# Minibinder variants against a cyanobacterial 2'-5' RNA ligase family protein

The target is a 2'-5' RNA ligase family protein from Cyanophyceae.

Target sequence: MNKLACYACPTGALADQIQDFLDASEKVLGPNAAHAGLPYCTLIDLFEETTSAVPLYAQSLDRAYKLNRRSRPDPVLTLEGFKQSPAHLELALTAPWLRQLMVSFTCTVKSPTRKAPLPLQDHLGIVLANGYPANQAAELLHRAQAMIRLDCPSHWELRLYQRSLDGRWLLHQSWDLGAGQPGPAAAA

Starting binder sequence: ALIEVDLPRDRRLWDRVKRPLASYPQYAYRDGGAPKLAVDAPNADAERVLRIARARGFRARVLLYD

Modelled complex:
Amino acid sequence: MNKLACYACPTGALADQIQDFLDASEKVLGPNAAHAGLPYCTLIDLFEETTSAVPLYAQSLDRAYKLNRRSRPDPVLTLEGFKQSPAHLELALTAPWLRQLMVSFTCTVKSPTRKAPLPLQDHLGIVLANGYPANQAAELLHRAQAMIRLDCPSHWELRLYQRSLDGRWLLHQSWDLGAGQPGPAAAA
Amino acid sequence: ALIEVDLPRDRRLWDRVKRPLASYPQYAYRDGGAPKLAVDAPNADAERVLRIARARGFRARVLLYD
Repeated sequence: MNKLACYACPTGALADQIQDFLDASEKVLGPNAAHAGLPYCTLIDLFEETTSAVPLYAQSLDRAYKLNRRSRPDPVLTLEGFKQSPAHLELALTAPWLRQLMVSFTCTVKSPTRKAPLPLQDHLGIVLANGYPANQAAELLHRAQAMIRLDCPSHWELRLYQRSLDGRWLLHQSWDLGAGQPGPAAAA
Repeated sequence: ALIEVDLPRDRRLWDRVKRPLASYPQYAYRDGGAPKLAVDAPNADAERVLRIARARGFRARVLLYD
């Protein structure tokens, strides 16, 4: 059994800046849990499935995307800024239309091999750092604020990934989501 | 059509709407922590689905027509 997941992914400058932050923070402060995963916004968390079922999910997601695209807003999502708790740092997002698309998908997709309901995420964000010692919290936040610009338009994709048993990430399909935009707090 | 039904926090009450709509695909999820039920039905059935949910005391709305 392999694992599948769905993400909303920034592209271009924002994606590069997030990766640069992850690389710099790992080099200076050491790895944390954010370095073990993909630096994207989880929409459907990892779930077990067979490789032969992947086309069923891709086809169903494509159908939900096409059905919902007629009502797609511009921008498709809002960057709410950096949010930090004692051991967690994220770029917070809101995207009501994208959530509706994912509900449409999760409600309608069928697979004879799936054992549990799809793990649709209630909260949207990109984890930038997680599980770090408390004495790193301020430096991680300051580095994120310095390296990741939220005051520029960004472009986003919906992606279906597989994580194989050997830990590799395989991109199966992507869909254009359009522009992200900073909210009032993030634009400041 | 995609219909959204507001669910109470007490999960024992969910079958009061899930069971009469069992012939339609369904998915329970949370939206901002509040439990919801998605129901996928043909557009022609959307009014019937709303009526059934509302008769059982649940608030419901159509999110999307096909």

All structures and effects described here come from computational prediction, not from measurement.

## The strands and the target's helical face

Round 1 makes the change P25->Q in a binder loop, and predicted affinity rises. The proline only grazes target C107, whereas the longer, more flexible glutamine lies against target K110. Binder L2 also gains contact with target V103. The added reach or the freer backbone may account for the gain, and Q25 enters the parent sequence.

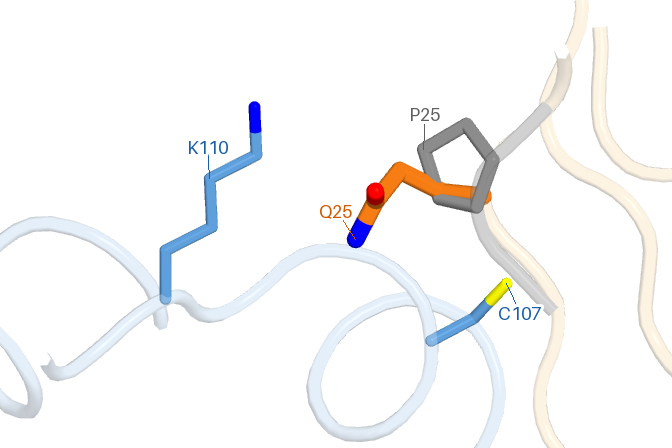
P25->Q beside target C107 and K110, with the old side chain gray, the new one orange and target residues blue. Dashes in these pictures mark polar contacts in a single prediction; the text follows the consensus of the predictions, so the two can differ.

In round 2, L2->Q in strand 1 and Y29->M in strand 2 are predicted to impair binding severely. The model cannot place this variant reliably, and the parent is kept. In the parent, L2 covers target V103, S104 and C107, while Y29 rests on target V103 and L120. A polar amide and the loss of a ring could each weaken this largely nonpolar patch.

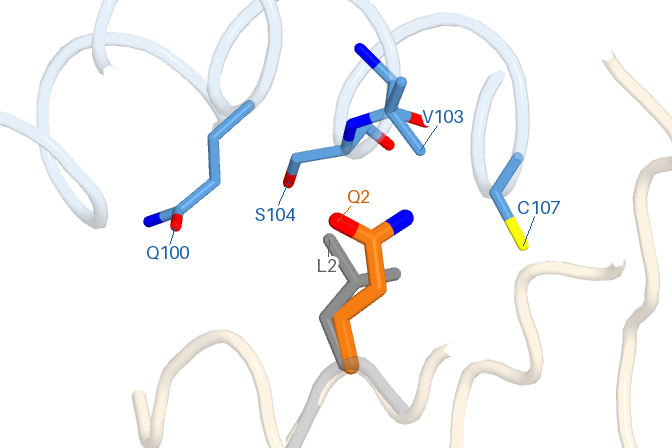
L2->Q laid onto the parent's pose, near target Q100, V103, S104 and C107.

Round 3 combines Y29->I and D31->S in strand 2, and predicted affinity falls sharply. No dependable binding arrangement emerges, so both are dropped. Isoleucine is hydrophobic but may not span target V103 and L120 as the tyrosine does. Serine relieves the like-charge approach of D31 to target D122, but cannot form its salt bridge with target R99.

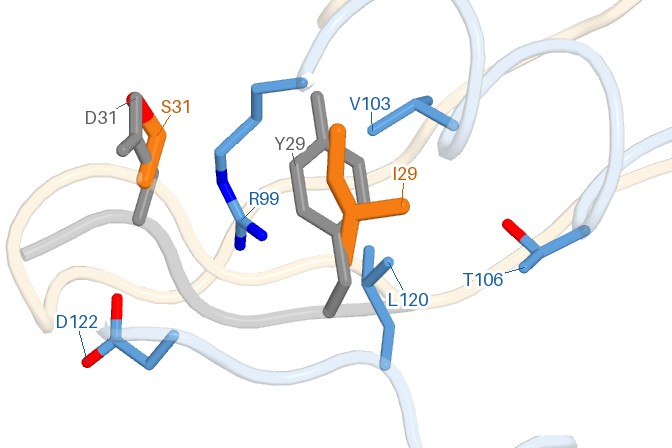
D31->S and Y29->I laid onto the parent's pose, near target R99, V103, T106, L120 and D122.

The pair in round 4, R30->H in strand 2 and L64->A in strand 4, is computed to be highly unfavorable. Its placement is uncertain, and the parent stands. R30 hydrogen-bonds to target R99 through its backbone, which histidine could also do, and L64 only brushes target L67, N68 and Q100. These contacts do not readily explain so large a loss.

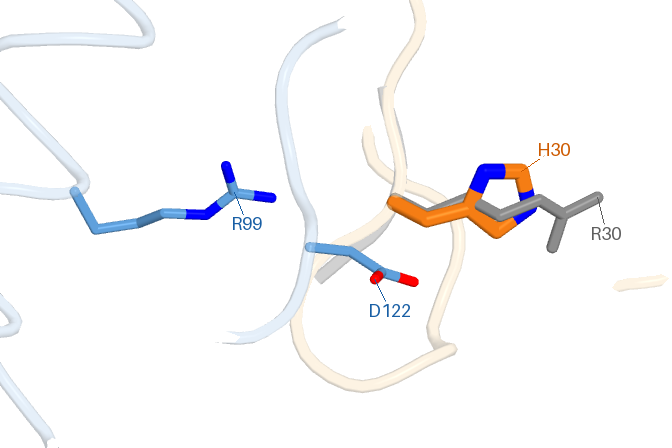
R30->H with target R99 and D122.

With L2->I and A38->S in round 5, the binder is far less likely to bind, by the model. It has no trustworthy pose and is discarded. In the parent, both L2 and strand 3 residue A38 touch target C107. Although the changes look conservative, branching nearer the backbone or a new hydroxyl may disturb the fit against the target helix.

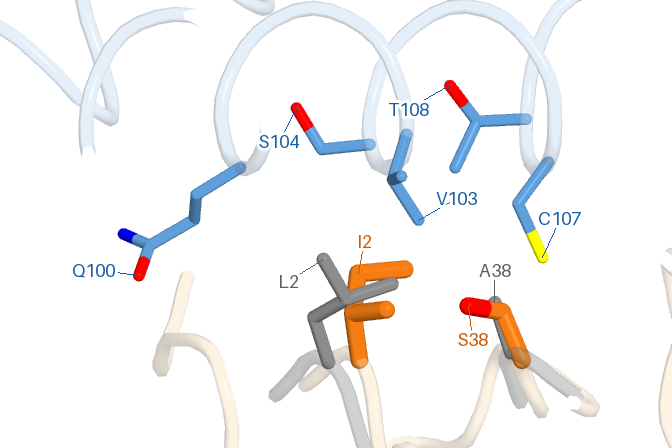
L2->I and A38->S with target Q100, V103, S104, C107 and T108.

Round 6 introduces D40->E in strand 3 and Y65->N in the terminal loop, and predicted affinity decreases steeply. The complex is no longer modelled with confidence, and neither change is retained. D40 sits against target T108, while Y65 has no consistent target contact. The longer acid may fit poorly, or the tyrosine may support the binder's own fold.

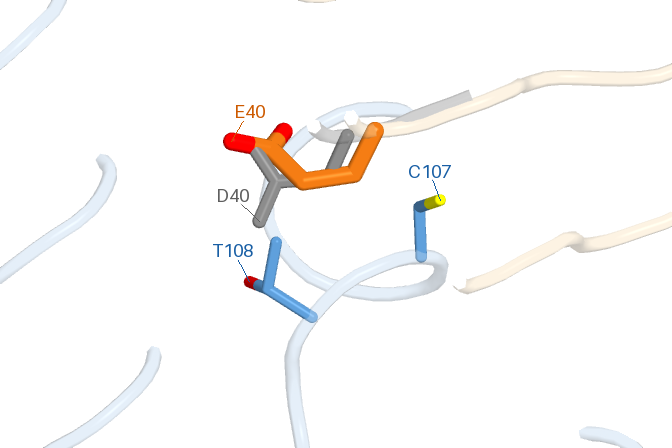
D40->E with target C107 and T108.

## Strand 2, the adjoining loop and their neighbors

In round 7, Y27->F in strand 2 and G32->E in the following loop are predicted to improve binding. Phenylalanine keeps the ring's contacts with target T106, C107 and L120, giving up the hydrogen bond to the backbone of target L118. Glutamate keeps the glycine's backbone hydrogen bond to target D122, adds backbone-to-backbone bonding there, and both touches and hydrogen-bonds to target H123.

E32 brings its charge near target D122, but binder D31 no longer does so and settles against target R99. The richer loop contacts plausibly contribute, though neither change is tested alone. Both pass into the parent sequence.

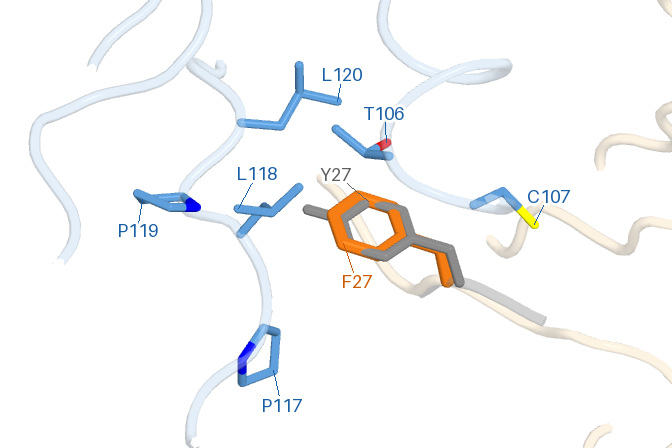
Y27->F with target T106, C107, P117, L118, P119 and L120.

Round 8 pairs L2->N with E32->W, and predicted affinity drops a long way. The model finds no convincing pose, so the parent is unchanged. Asparagine is short and polar for the patch around target V103 and C107, and tryptophan may be too bulky to preserve the loop's bonds to target D122 and H123.

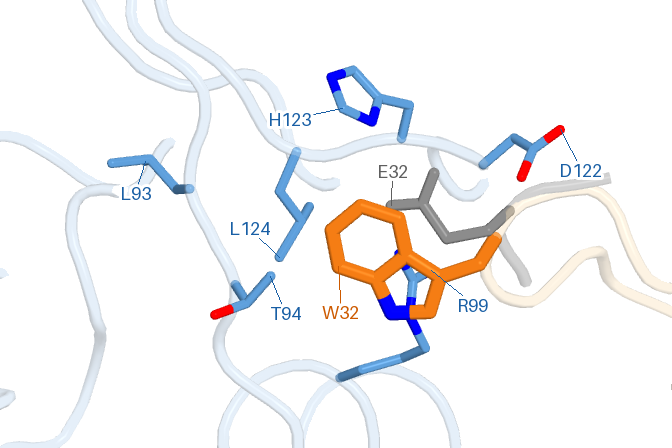
E32->W laid onto the parent's pose, near target L93, T94, R99, D122, H123 and L124.

F27->R and R30->Y, in round 9, are computed to be strongly unfavorable. Arginine at 27 still touches target C107 and restores a hydrogen bond to the target L118 backbone, but loses target T106 and L120. Y30 lies against target D122, as R30 now does, but without a complementary charge. The hydrogen bond appears a poor substitute for the ring's nonpolar contact, although position 30 may share the cost. Neither change is kept.

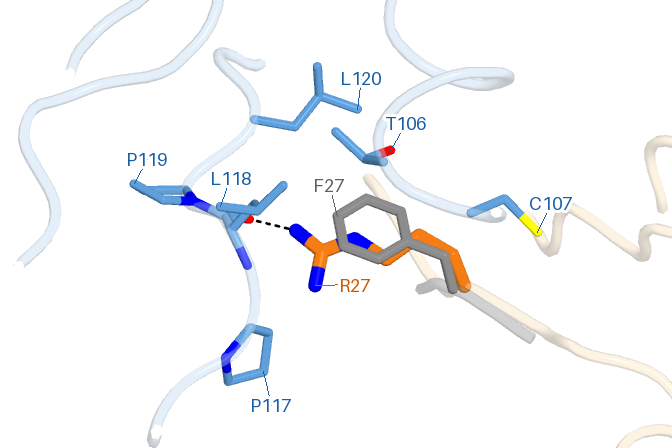
F27->R with target T106, C107, P117, L118, P119 and L120.

For E32->D with D40->P in round 10, predicted affinity decreases greatly. The shorter D32 retains the hydrogen bonds to target D122 and H123 and avoids the like-charge approach, but no longer nestles against H123. P40 leaves target T108, and binder A38 loses target C107, suggesting that proline distorts strand 3. The parent is retained.

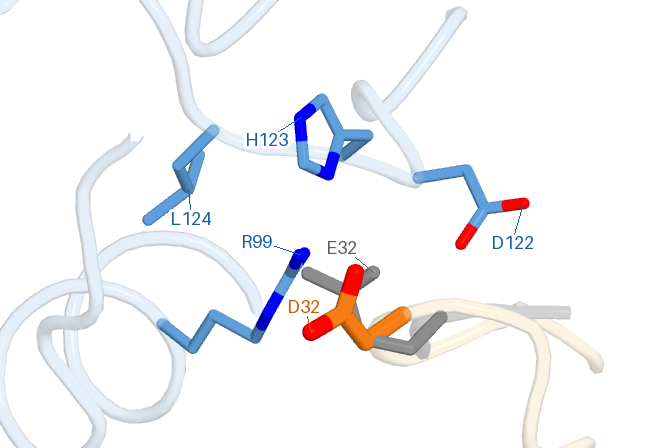
E32->D with target R99, D122, H123 and L124.

Round 11 tests D31->E with L63->Q in strand 4, and the variant is much less likely to bind, by the model. It cannot be positioned with confidence and is set aside. Glutamate preserves the charge, but its extra length may misalign the salt bridge to target R99. Glutamine replaces the nonpolar side chain that leans on target Q100.

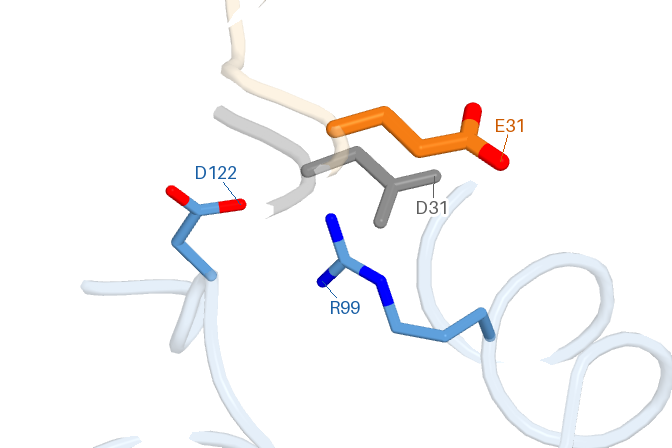
D31->E with target R99 and D122.

## The flanks of the interface and the C107 patch

In round 12, R30->K and D40->Y are computed to be favorable. Each keeps its predecessor's partner, with K30 against target D122 and Y40 against target T108. Elsewhere, binder Q25 gains a hydrogen bond to the T108 backbone, and binder L64 meets target Q100. Lysine preserves a positive charge beside an acid, and tyrosine offers a broader, uncharged surface, but their contributions cannot be separated. Both join the parent sequence.

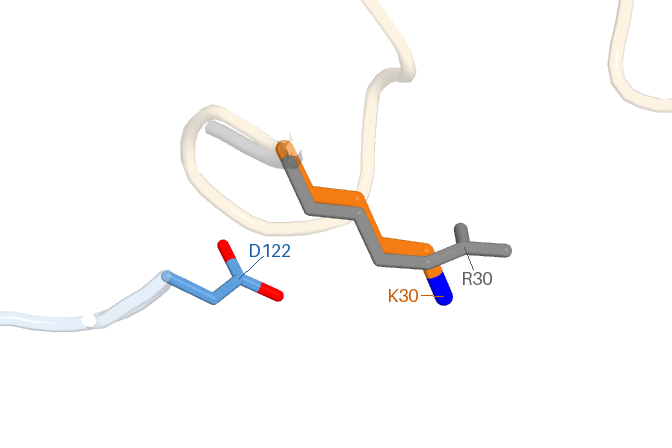
R30->K beside target D122.

Round 13 makes K30->E and G33->A, and predicted affinity falls heavily. E30 gains a backbone hydrogen bond to target R99 but puts a negative charge next to target D122, which binder D31 also approaches again. A33 keeps the glycine's backbone bond to D122. Binder Q25 regains target K110, yet E32 loses its backbone-to-backbone bond, D31 fits less closely against target R99, and L2 leaves target V103. Charge repulsion is a likely cause, though alanine may also strain the loop. The variant is dropped.

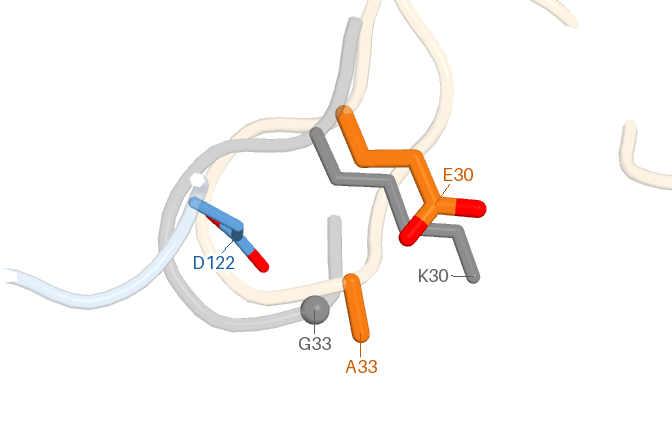
K30->E and G33->A beside target D122.

With Q25->S alone in round 14, predicted affinity is essentially unchanged. Serine gives up the hydrogen bond to the target T108 backbone and only skims target C107, while binder L64 loses target Q100. These contacts therefore seem dispensable, and the earlier gain at 25 may owe more to removing proline than to glutamine's reach. The parent keeps Q25.

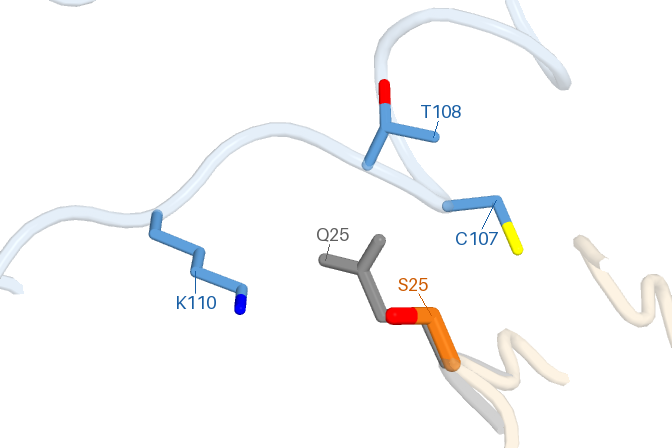
Q25->S with target C107, T108 and K110.

In round 15, F27->Y and A38->L are predicted to impair binding greatly. No reliable pose is obtained, and the parent stands. F27 lies against target T106, C107, L118 and L120, a site that accepted tyrosine in the starting design. Crowding of target C107 by leucine at 38 is thus the likelier explanation, though it is not tested separately.

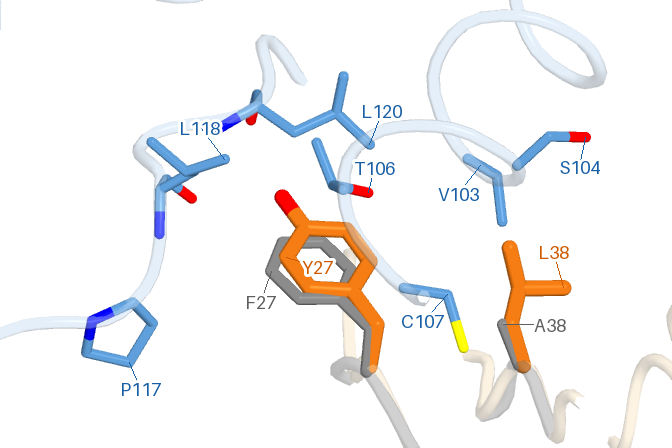
F27->Y and A38->L laid onto the parent's pose, near target V103, S104, T106, C107, P117, L118 and L120.

Round 16 makes the single change L64->Y, and predicted affinity decreases sharply. Tyrosine keeps the leucine's contacts with target L67 and Q100, reaches target N68 and S104, and hydrogen-bonds to S104. The contacts do not explain the loss, and show that a larger footprint need not be favorable. L64 is retained.

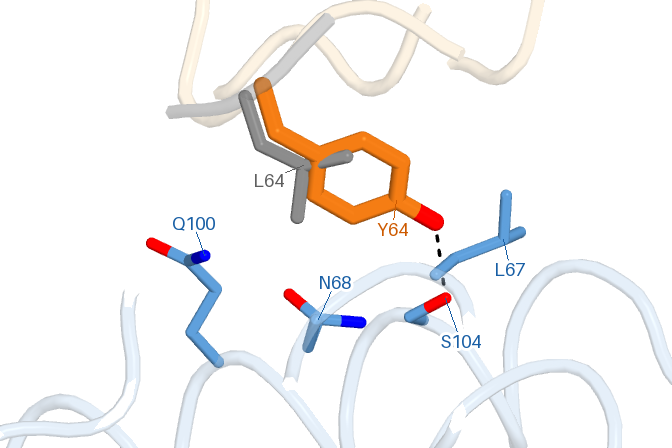
L64->Y with target L67, N68, Q100 and S104.

## The resulting interface

The best design is that of round 12, carrying P25->Q, Y27->F, R30->K, G32->E and D40->Y. Its interface is modelled with confidence, and its predicted affinity is far above that of the starting design.

Final binder sequence: ALIEVDLPRDRRLWDRVKRPLASYQQFAYKDEGAPKLAVYAPNADAERVLRIARARGFRARVLLYD

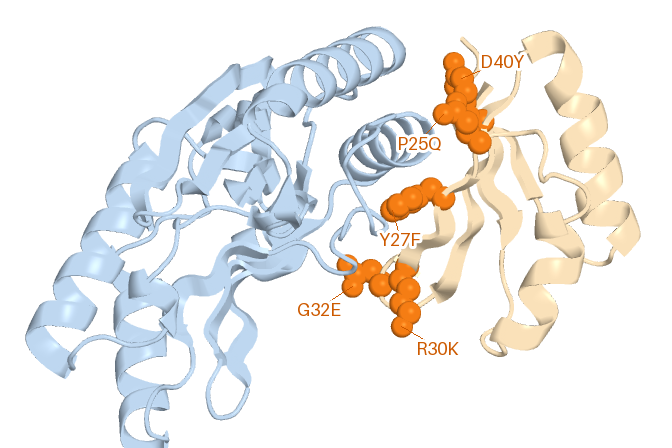
The final complex, with the target pale blue, the binder pale orange and side chains that differ from the start as orange spheres.

The predictions favor a nonpolar center over target V103, T106, C107 and L120, supplied by binder leucine at 2, aromatic rings at 27 and 29, and a small alanine at 38. Beside it, they favor aspartate at 31 for target R99, a positive residue at 30 near target D122, and a loop of E32 and G33 whose backbone bonds to D122 while the glutamate reaches target H123. At the margins, binder Y40 covers target T108, leucines at 63 and 64 meet target Q100 and L67, and position 25 accepts glutamine or serine.

The predictions disfavor tyrosine at binder position 64. They also argue against polar or charged replacements in the center, bulk at 32 or 38, an acid at 30 and proline in strand 3, although these lessons are less certain because each rests on paired changes.